Interviewer: The target is a bacterial HIT domain-containing protein, with this sequence: MKEAPADNIFGKILRRELPSWEIHSDELSYAFLDIFPQSEGHTLVIPRSYSENILECSTEELAACMATVRRLMPAVRRAMGAGGITVLTNTGIEAGQSVPYLHFHIIPRHGSDKVSLYTPGAMLQEEDARRIQQAIRAELH

The starting binder is: MTEFKKLEKKYQKVAKKELKKKGIEVEEDNILLFIDGDIVKAFALDSKKPKVIGEMEFTKSDVDN

Designer: The structures, and whether each mutation helps or harms binding, are computational predictions that no measurement has confirmed.

Interviewer: The first round makes L32M and L33I in the binder. Would that variant be preferred over the starting design?

Designer: No, neither is predicted to bind better. On the binder's first strand, methionine keeps L32's contacts with the target's I9 and F36 and also reaches V99, while position 33 only grazes the target's S98 either way. Both swaps preserve hydrophobic character, which may explain the tolerance. Neither is kept.

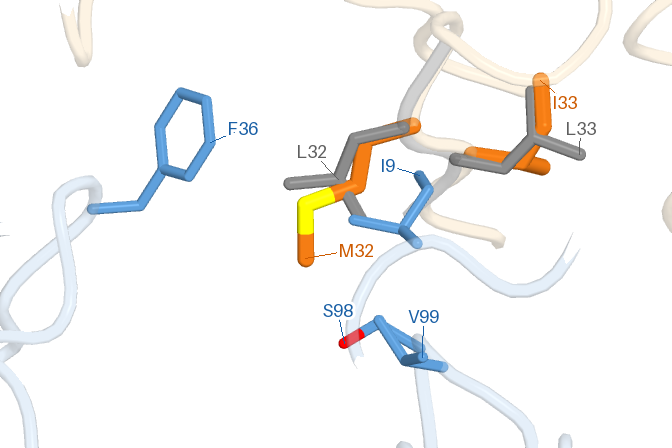
L32M and L33I near the target's I9, F36, S98 and V99, with old side chains gray, new ones orange and target residues blue. Throughout, dashed lines are the polar contacts of just the one model drawn; the text goes by what most predictions agree on, which may be fewer bonds.

Interviewer: Can F34L be regarded as beneficial?

Designer: No, it is predicted to be strongly detrimental. F34, on the same strand, lies against the target's F36 and S98. Leucine keeps F36 but loses S98, and although the binder's F4 picks up that contact, the broad aromatic ring seems hard to replace. F34 stays.

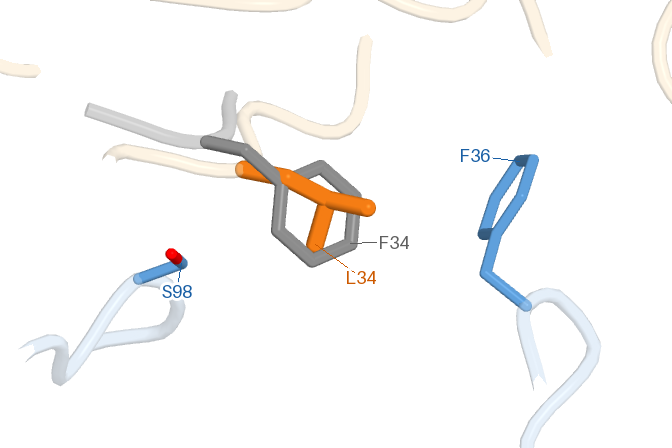
F34L beside the target's F36 and S98.

Interviewer: What is your verdict on D29Y with P50M: help, hindrance or neither?

Designer: A large hindrance, by prediction. Both are loop residues: D29 touches the target's D7 and forms a salt bridge with its K12, while P50 rests against its P19, S20 and W21. The variant has no reliable bound arrangement, so I can't describe new contacts or divide the blame. Both are dropped.

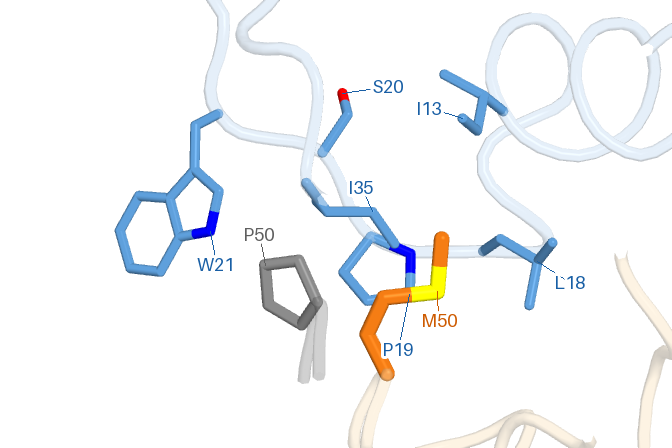
P50M with the target's I13, L18, P19, S20, W21 and I35.

Interviewer: Would F34Y with P50A be preferred over the best design so far?

Designer: No, the starting design is predicted to bind far better, and it stays. Tyrosine adds a hydroxyl to the ring that meets the target's F36, and alanine removes the proline ring beside its W21. Either could be costly, but the variant's placement is too uncertain to tell.

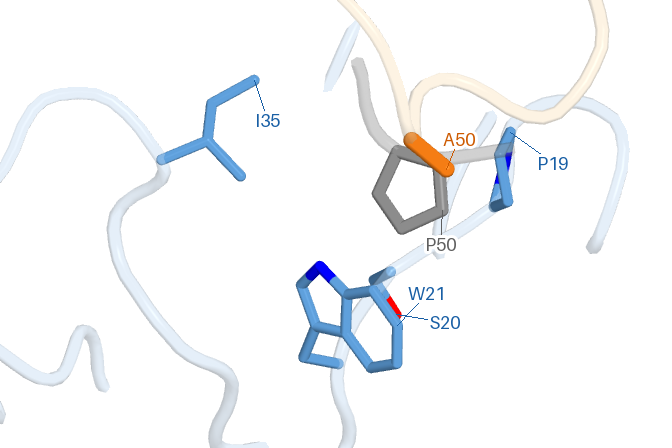
P50A, laid onto the earlier design's pose, near the target's P19, S20, W21 and I35.

Interviewer: Is D29S beneficial for engaging the target?

Designer: Yes, predicted binding improves, and this becomes the best design so far. Serine still touches the target's D7 and trades the salt bridge with its K12 for a hydrogen bond. Aspartate probably paid for that bridge by sitting beside the negatively charged D7. A neutral serine can engage the lysine without that repulsion.

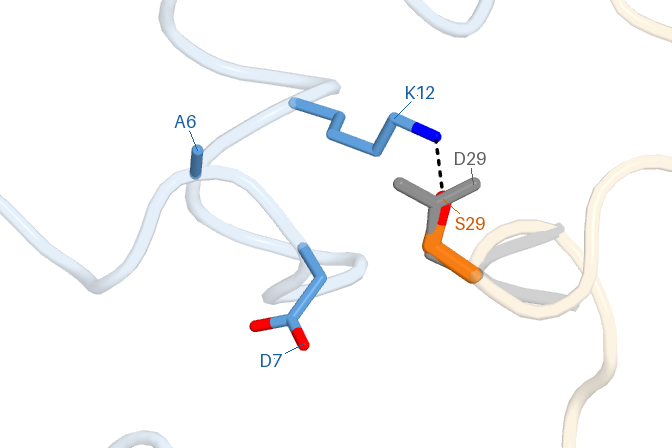
D29S with the target's A6, D7 and K12.

Interviewer: And T2S: a help, a hindrance or neither?

Designer: Neither, really, in the prediction. T2, in the binder's opening loop, hydrogen-bonds to the target's E52 and nestles against it. Serine loses the packing but keeps the bond, suggesting that threonine's methyl group adds little. T2 stays.

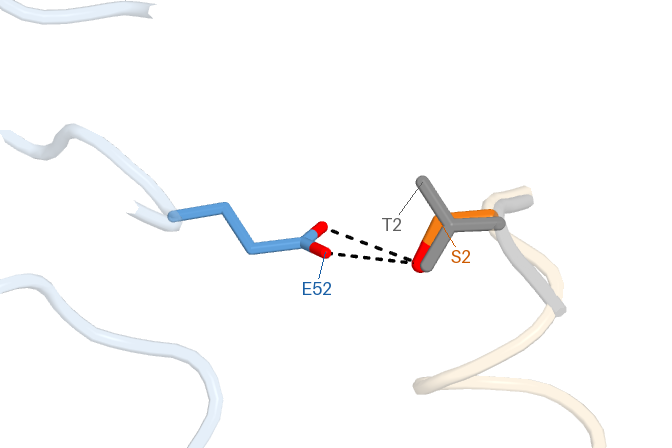
T2S beside the target's E52.

Interviewer: Would a variant with S29D and L45F be preferred?

Designer: No, the best design so far is expected to bind far better, and both are discarded. The variant finds no dependable position on the target. S29D undoes the earlier gain, but the starting design docked with that aspartate, so suspicion falls on L45F. L45, on the second strand, touches the target's I9, where phenylalanine may be too bulky.

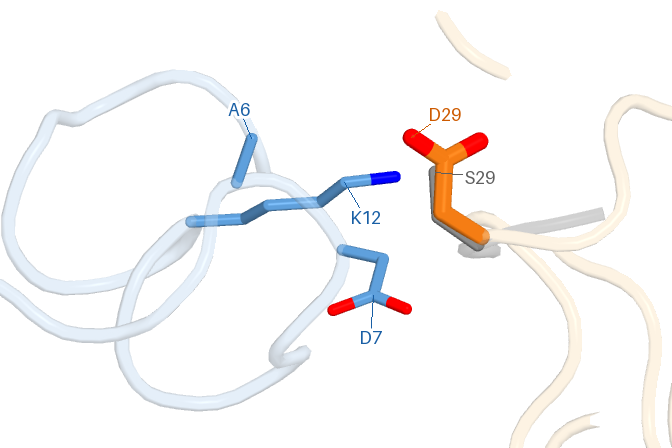
S29D near the target's A6, D7 and K12.

Interviewer: Can F43Y be counted as beneficial?

Designer: No, it is predicted to be inconsequential. On the second strand, either ring sits against the target's F36. The hydroxyl is apparently accommodated without adding anything useful, so F43 remains.

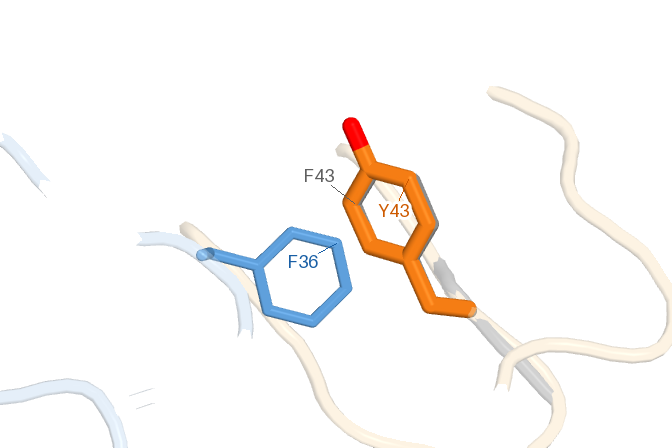
F43Y against the target's F36.

Interviewer: What about F43Y together with P50A?

Designer: A large predicted hindrance, with no trustworthy bound structure, so the pair is rejected. Since F43Y alone made little difference, P50A is the likely cause. Proline both restricts the loop's backbone and presents a ring to the target's P19, S20 and W21, and alanine can do neither in the same way.

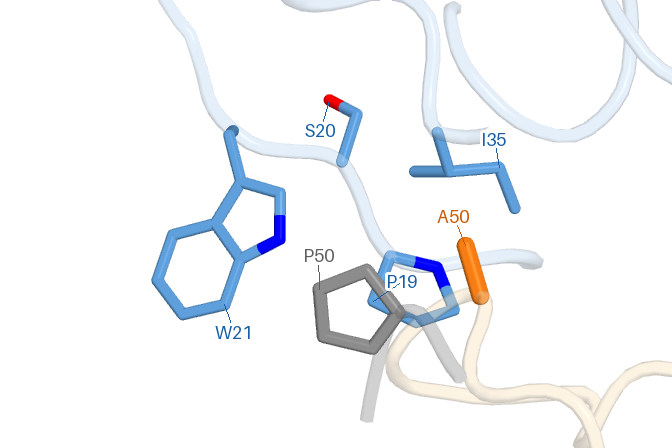
P50A, laid onto the earlier design's pose, with the target's P19, S20, W21 and I35.

Interviewer: Would K49N be preferred over the best design so far?

Designer: No, the two are predicted to bind about equally. This loop position only brushes the target's P19, as lysine or asparagine, so its charge seems to matter little. K49 stays.

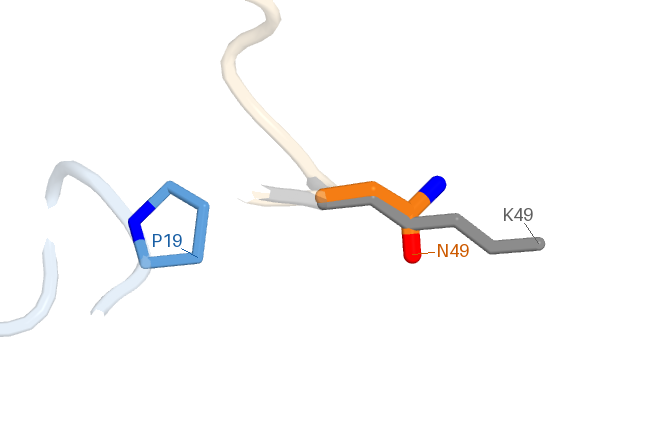
K49N near the target's P19.

Interviewer: Are P50L and D62E beneficial together?

Designer: No, they are computed to be strongly detrimental, and neither is kept. Leucine still touches the target's P19, but exchanges S20 and W21 for its L18 and I35. The binder also loses E27's salt bridge to the target's K12 and L45's contact with I9. Position 62, in the second helix, has no lasting target contact either way. That points toward P50L, and suggests hydrophobicity cannot substitute for proline's shape.

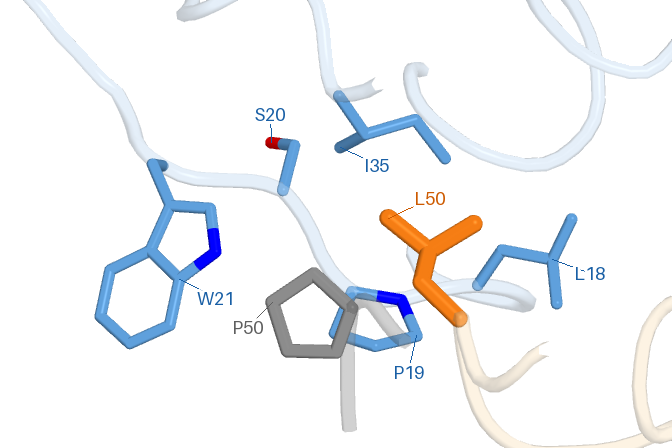
P50L among the target's L18, P19, S20, W21 and I35.

Interviewer: Your verdict on T2S with E8N?

Designer: Neither help nor hindrance, as predicted. Serine keeps the hydrogen bond to the target's E52, and asparagine, in the first helix, touches its P100 as glutamate did. The binder's K5 and S29 gain packing against the target's E52 and K12 respectively, without evident benefit. Position 8 seems not to need a charge. The pair is set aside.

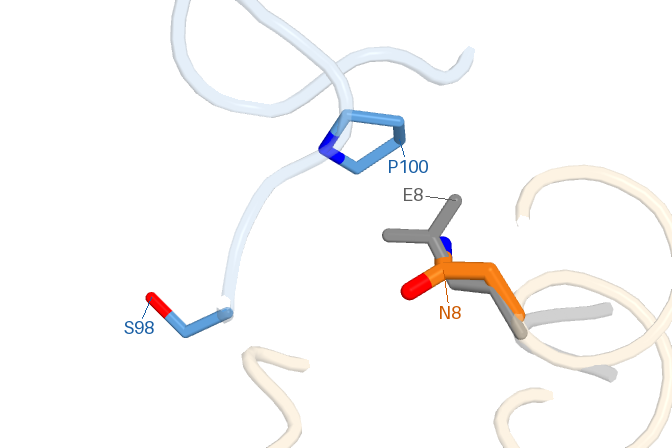
E8N with the target's S98 and P100.

Interviewer: Would the F43W variant be preferred?

Designer: No, the best design so far is predicted to bind better, so F43 stays. Tryptophan still meets the target's F36, but the binder's F34 loses its contacts with both F36 and S98. The larger ring probably crowds out its neighbor, whereas the smaller addition in tyrosine was tolerated.

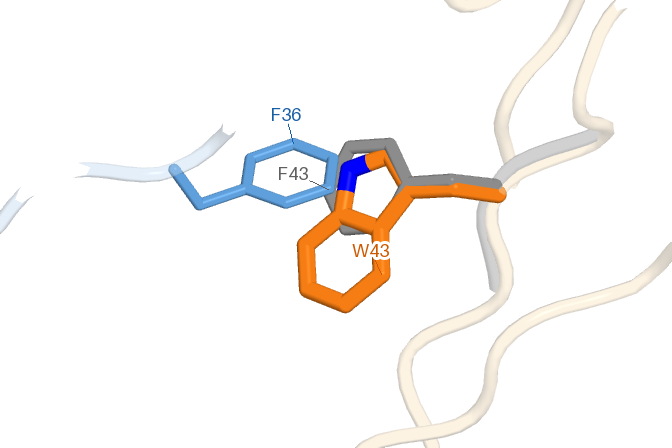
F43W beside the target's F36.

Interviewer: Can K5E with L7I be regarded as beneficial?

Designer: Yes, the pair is predicted to help, and both are carried forward. In the first helix, isoleucine sits against the target's I93 as leucine did. K5 barely reached the target's P5, Y50 and E52, and glutamate now puts a like charge near E52, normally a drawback. The contacts don't explain the gain, and neither mutation can be credited alone.

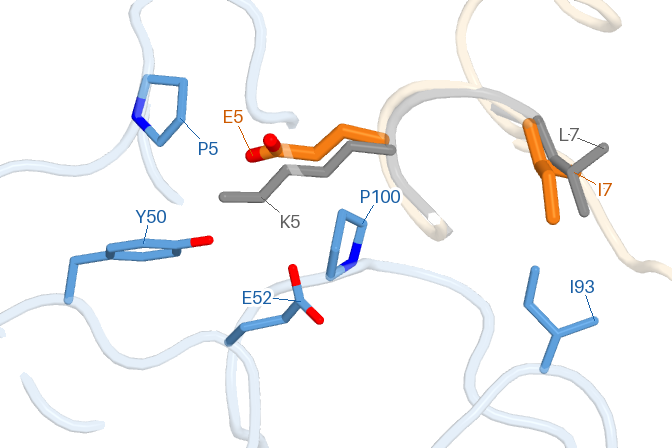
K5E and L7I with the target's P5, Y50, E52, I93 and P100.

Interviewer: Are I7V and L33A a help, a hindrance or neither?

Designer: A predicted hindrance, so both are dropped. Valine still touches the target's I93, and position 33 still skims its S98. The binder's F4 and L45 even gain contacts, with the target's S98 and F36 respectively. Both mutations remove hydrophobic bulk, which might loosen the interface or the binder's own core, but the contacts leave that open.

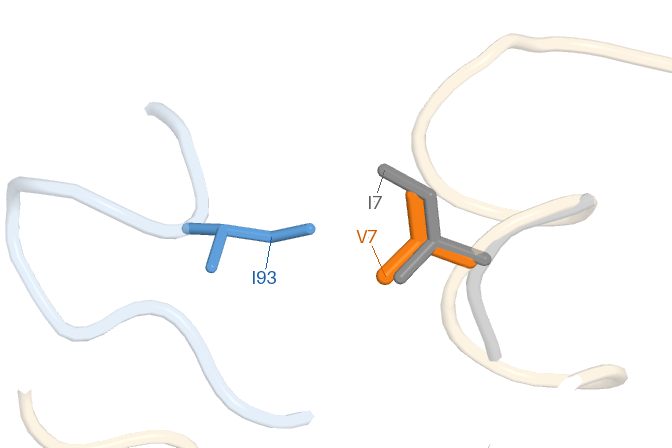
I7V against the target's I93.

Interviewer: Would T2S be preferred now that the binder carries E5 and I7?

Designer: No, again neither version is predicted to bind better. Serine gives up the packing against the target's E52 and holds the hydrogen bond, just as before. T2 is retained.

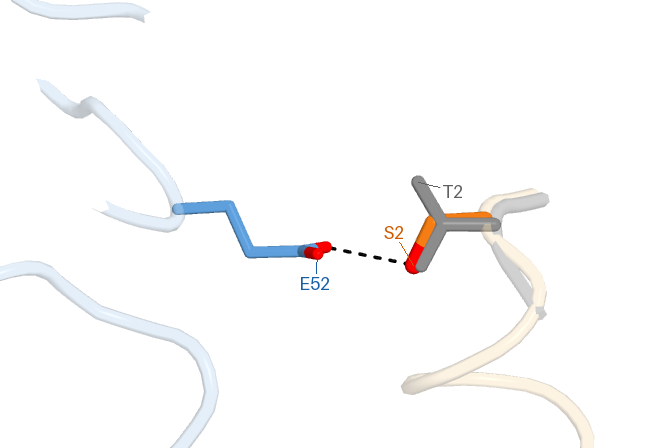
T2S with the target's E52.

Interviewer: Is K16A with V52A beneficial?

Designer: Yes, predicted binding improves, and both are kept. Position 16, in the first helix, makes no sustained target contact as lysine or alanine. The binder's V52, in a loop, rested on the target's F36, which alanine hardly reaches. Alanine might stabilize the helix or ease crowding around F36, but the contacts show no clear reason, and the two effects can't be separated.

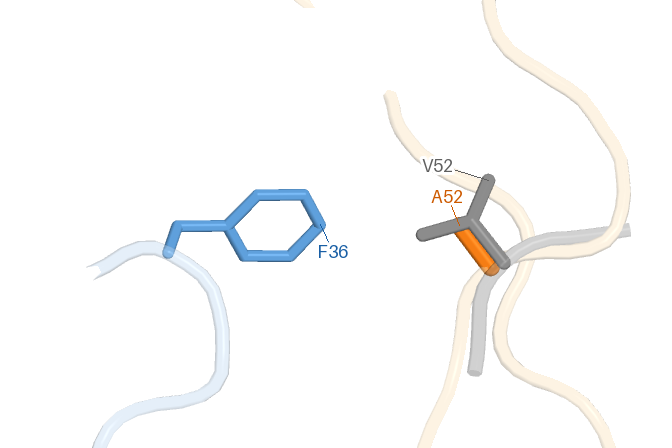
V52A near the target's F36.

Interviewer: Which design is best overall?

Designer: The one carrying K5E, L7I, K16A, D29S and V52A. It is predicted to bind far better than the start, with a confidently modelled interface. Its sequence is: MTEFEKIEKKYQKVAAKELKKKGIEVEESNILLFIDGDIVKAFALDSKKPKAIGEMEFTKSDVDN

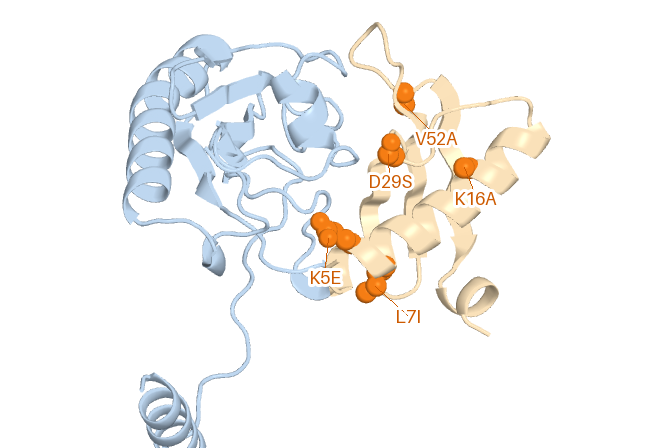
The final complex, with the target pale blue, the binder pale orange and side chains that differ from the start as orange spheres.

Interviewer: So what does this target want from a binder?

Designer: The predictions favor well-fitted hydrophobic side chains around the target's F36 and I9: phenylalanine at binder position 34, phenylalanine or tyrosine at 43, and leucine at 32 and 45. They favor proline at 50, against the target's P19, S20 and W21, since every variant replacing it fared far worse, though always alongside another mutation. The binder's F4, I7 and I35 cover the target's I93, with F4 also reaching G92, Q97, V99 and P100, although F4 and I35 were never varied.

Among polar contacts, the predictions favor a small neutral serine at binder position 29, between the target's D7 and K12. The binder's E27 and N30 also engage K12, its K9 pairs with D7, and either threonine or serine at 2 can hydrogen-bond to the target's E52. They argue against aspartate at 29, leucine at 34, tryptophan at 43 and probably phenylalanine at 45, as well as shrinking 7 and 33 together. Extra contacts alone are no guarantee of better predicted binding.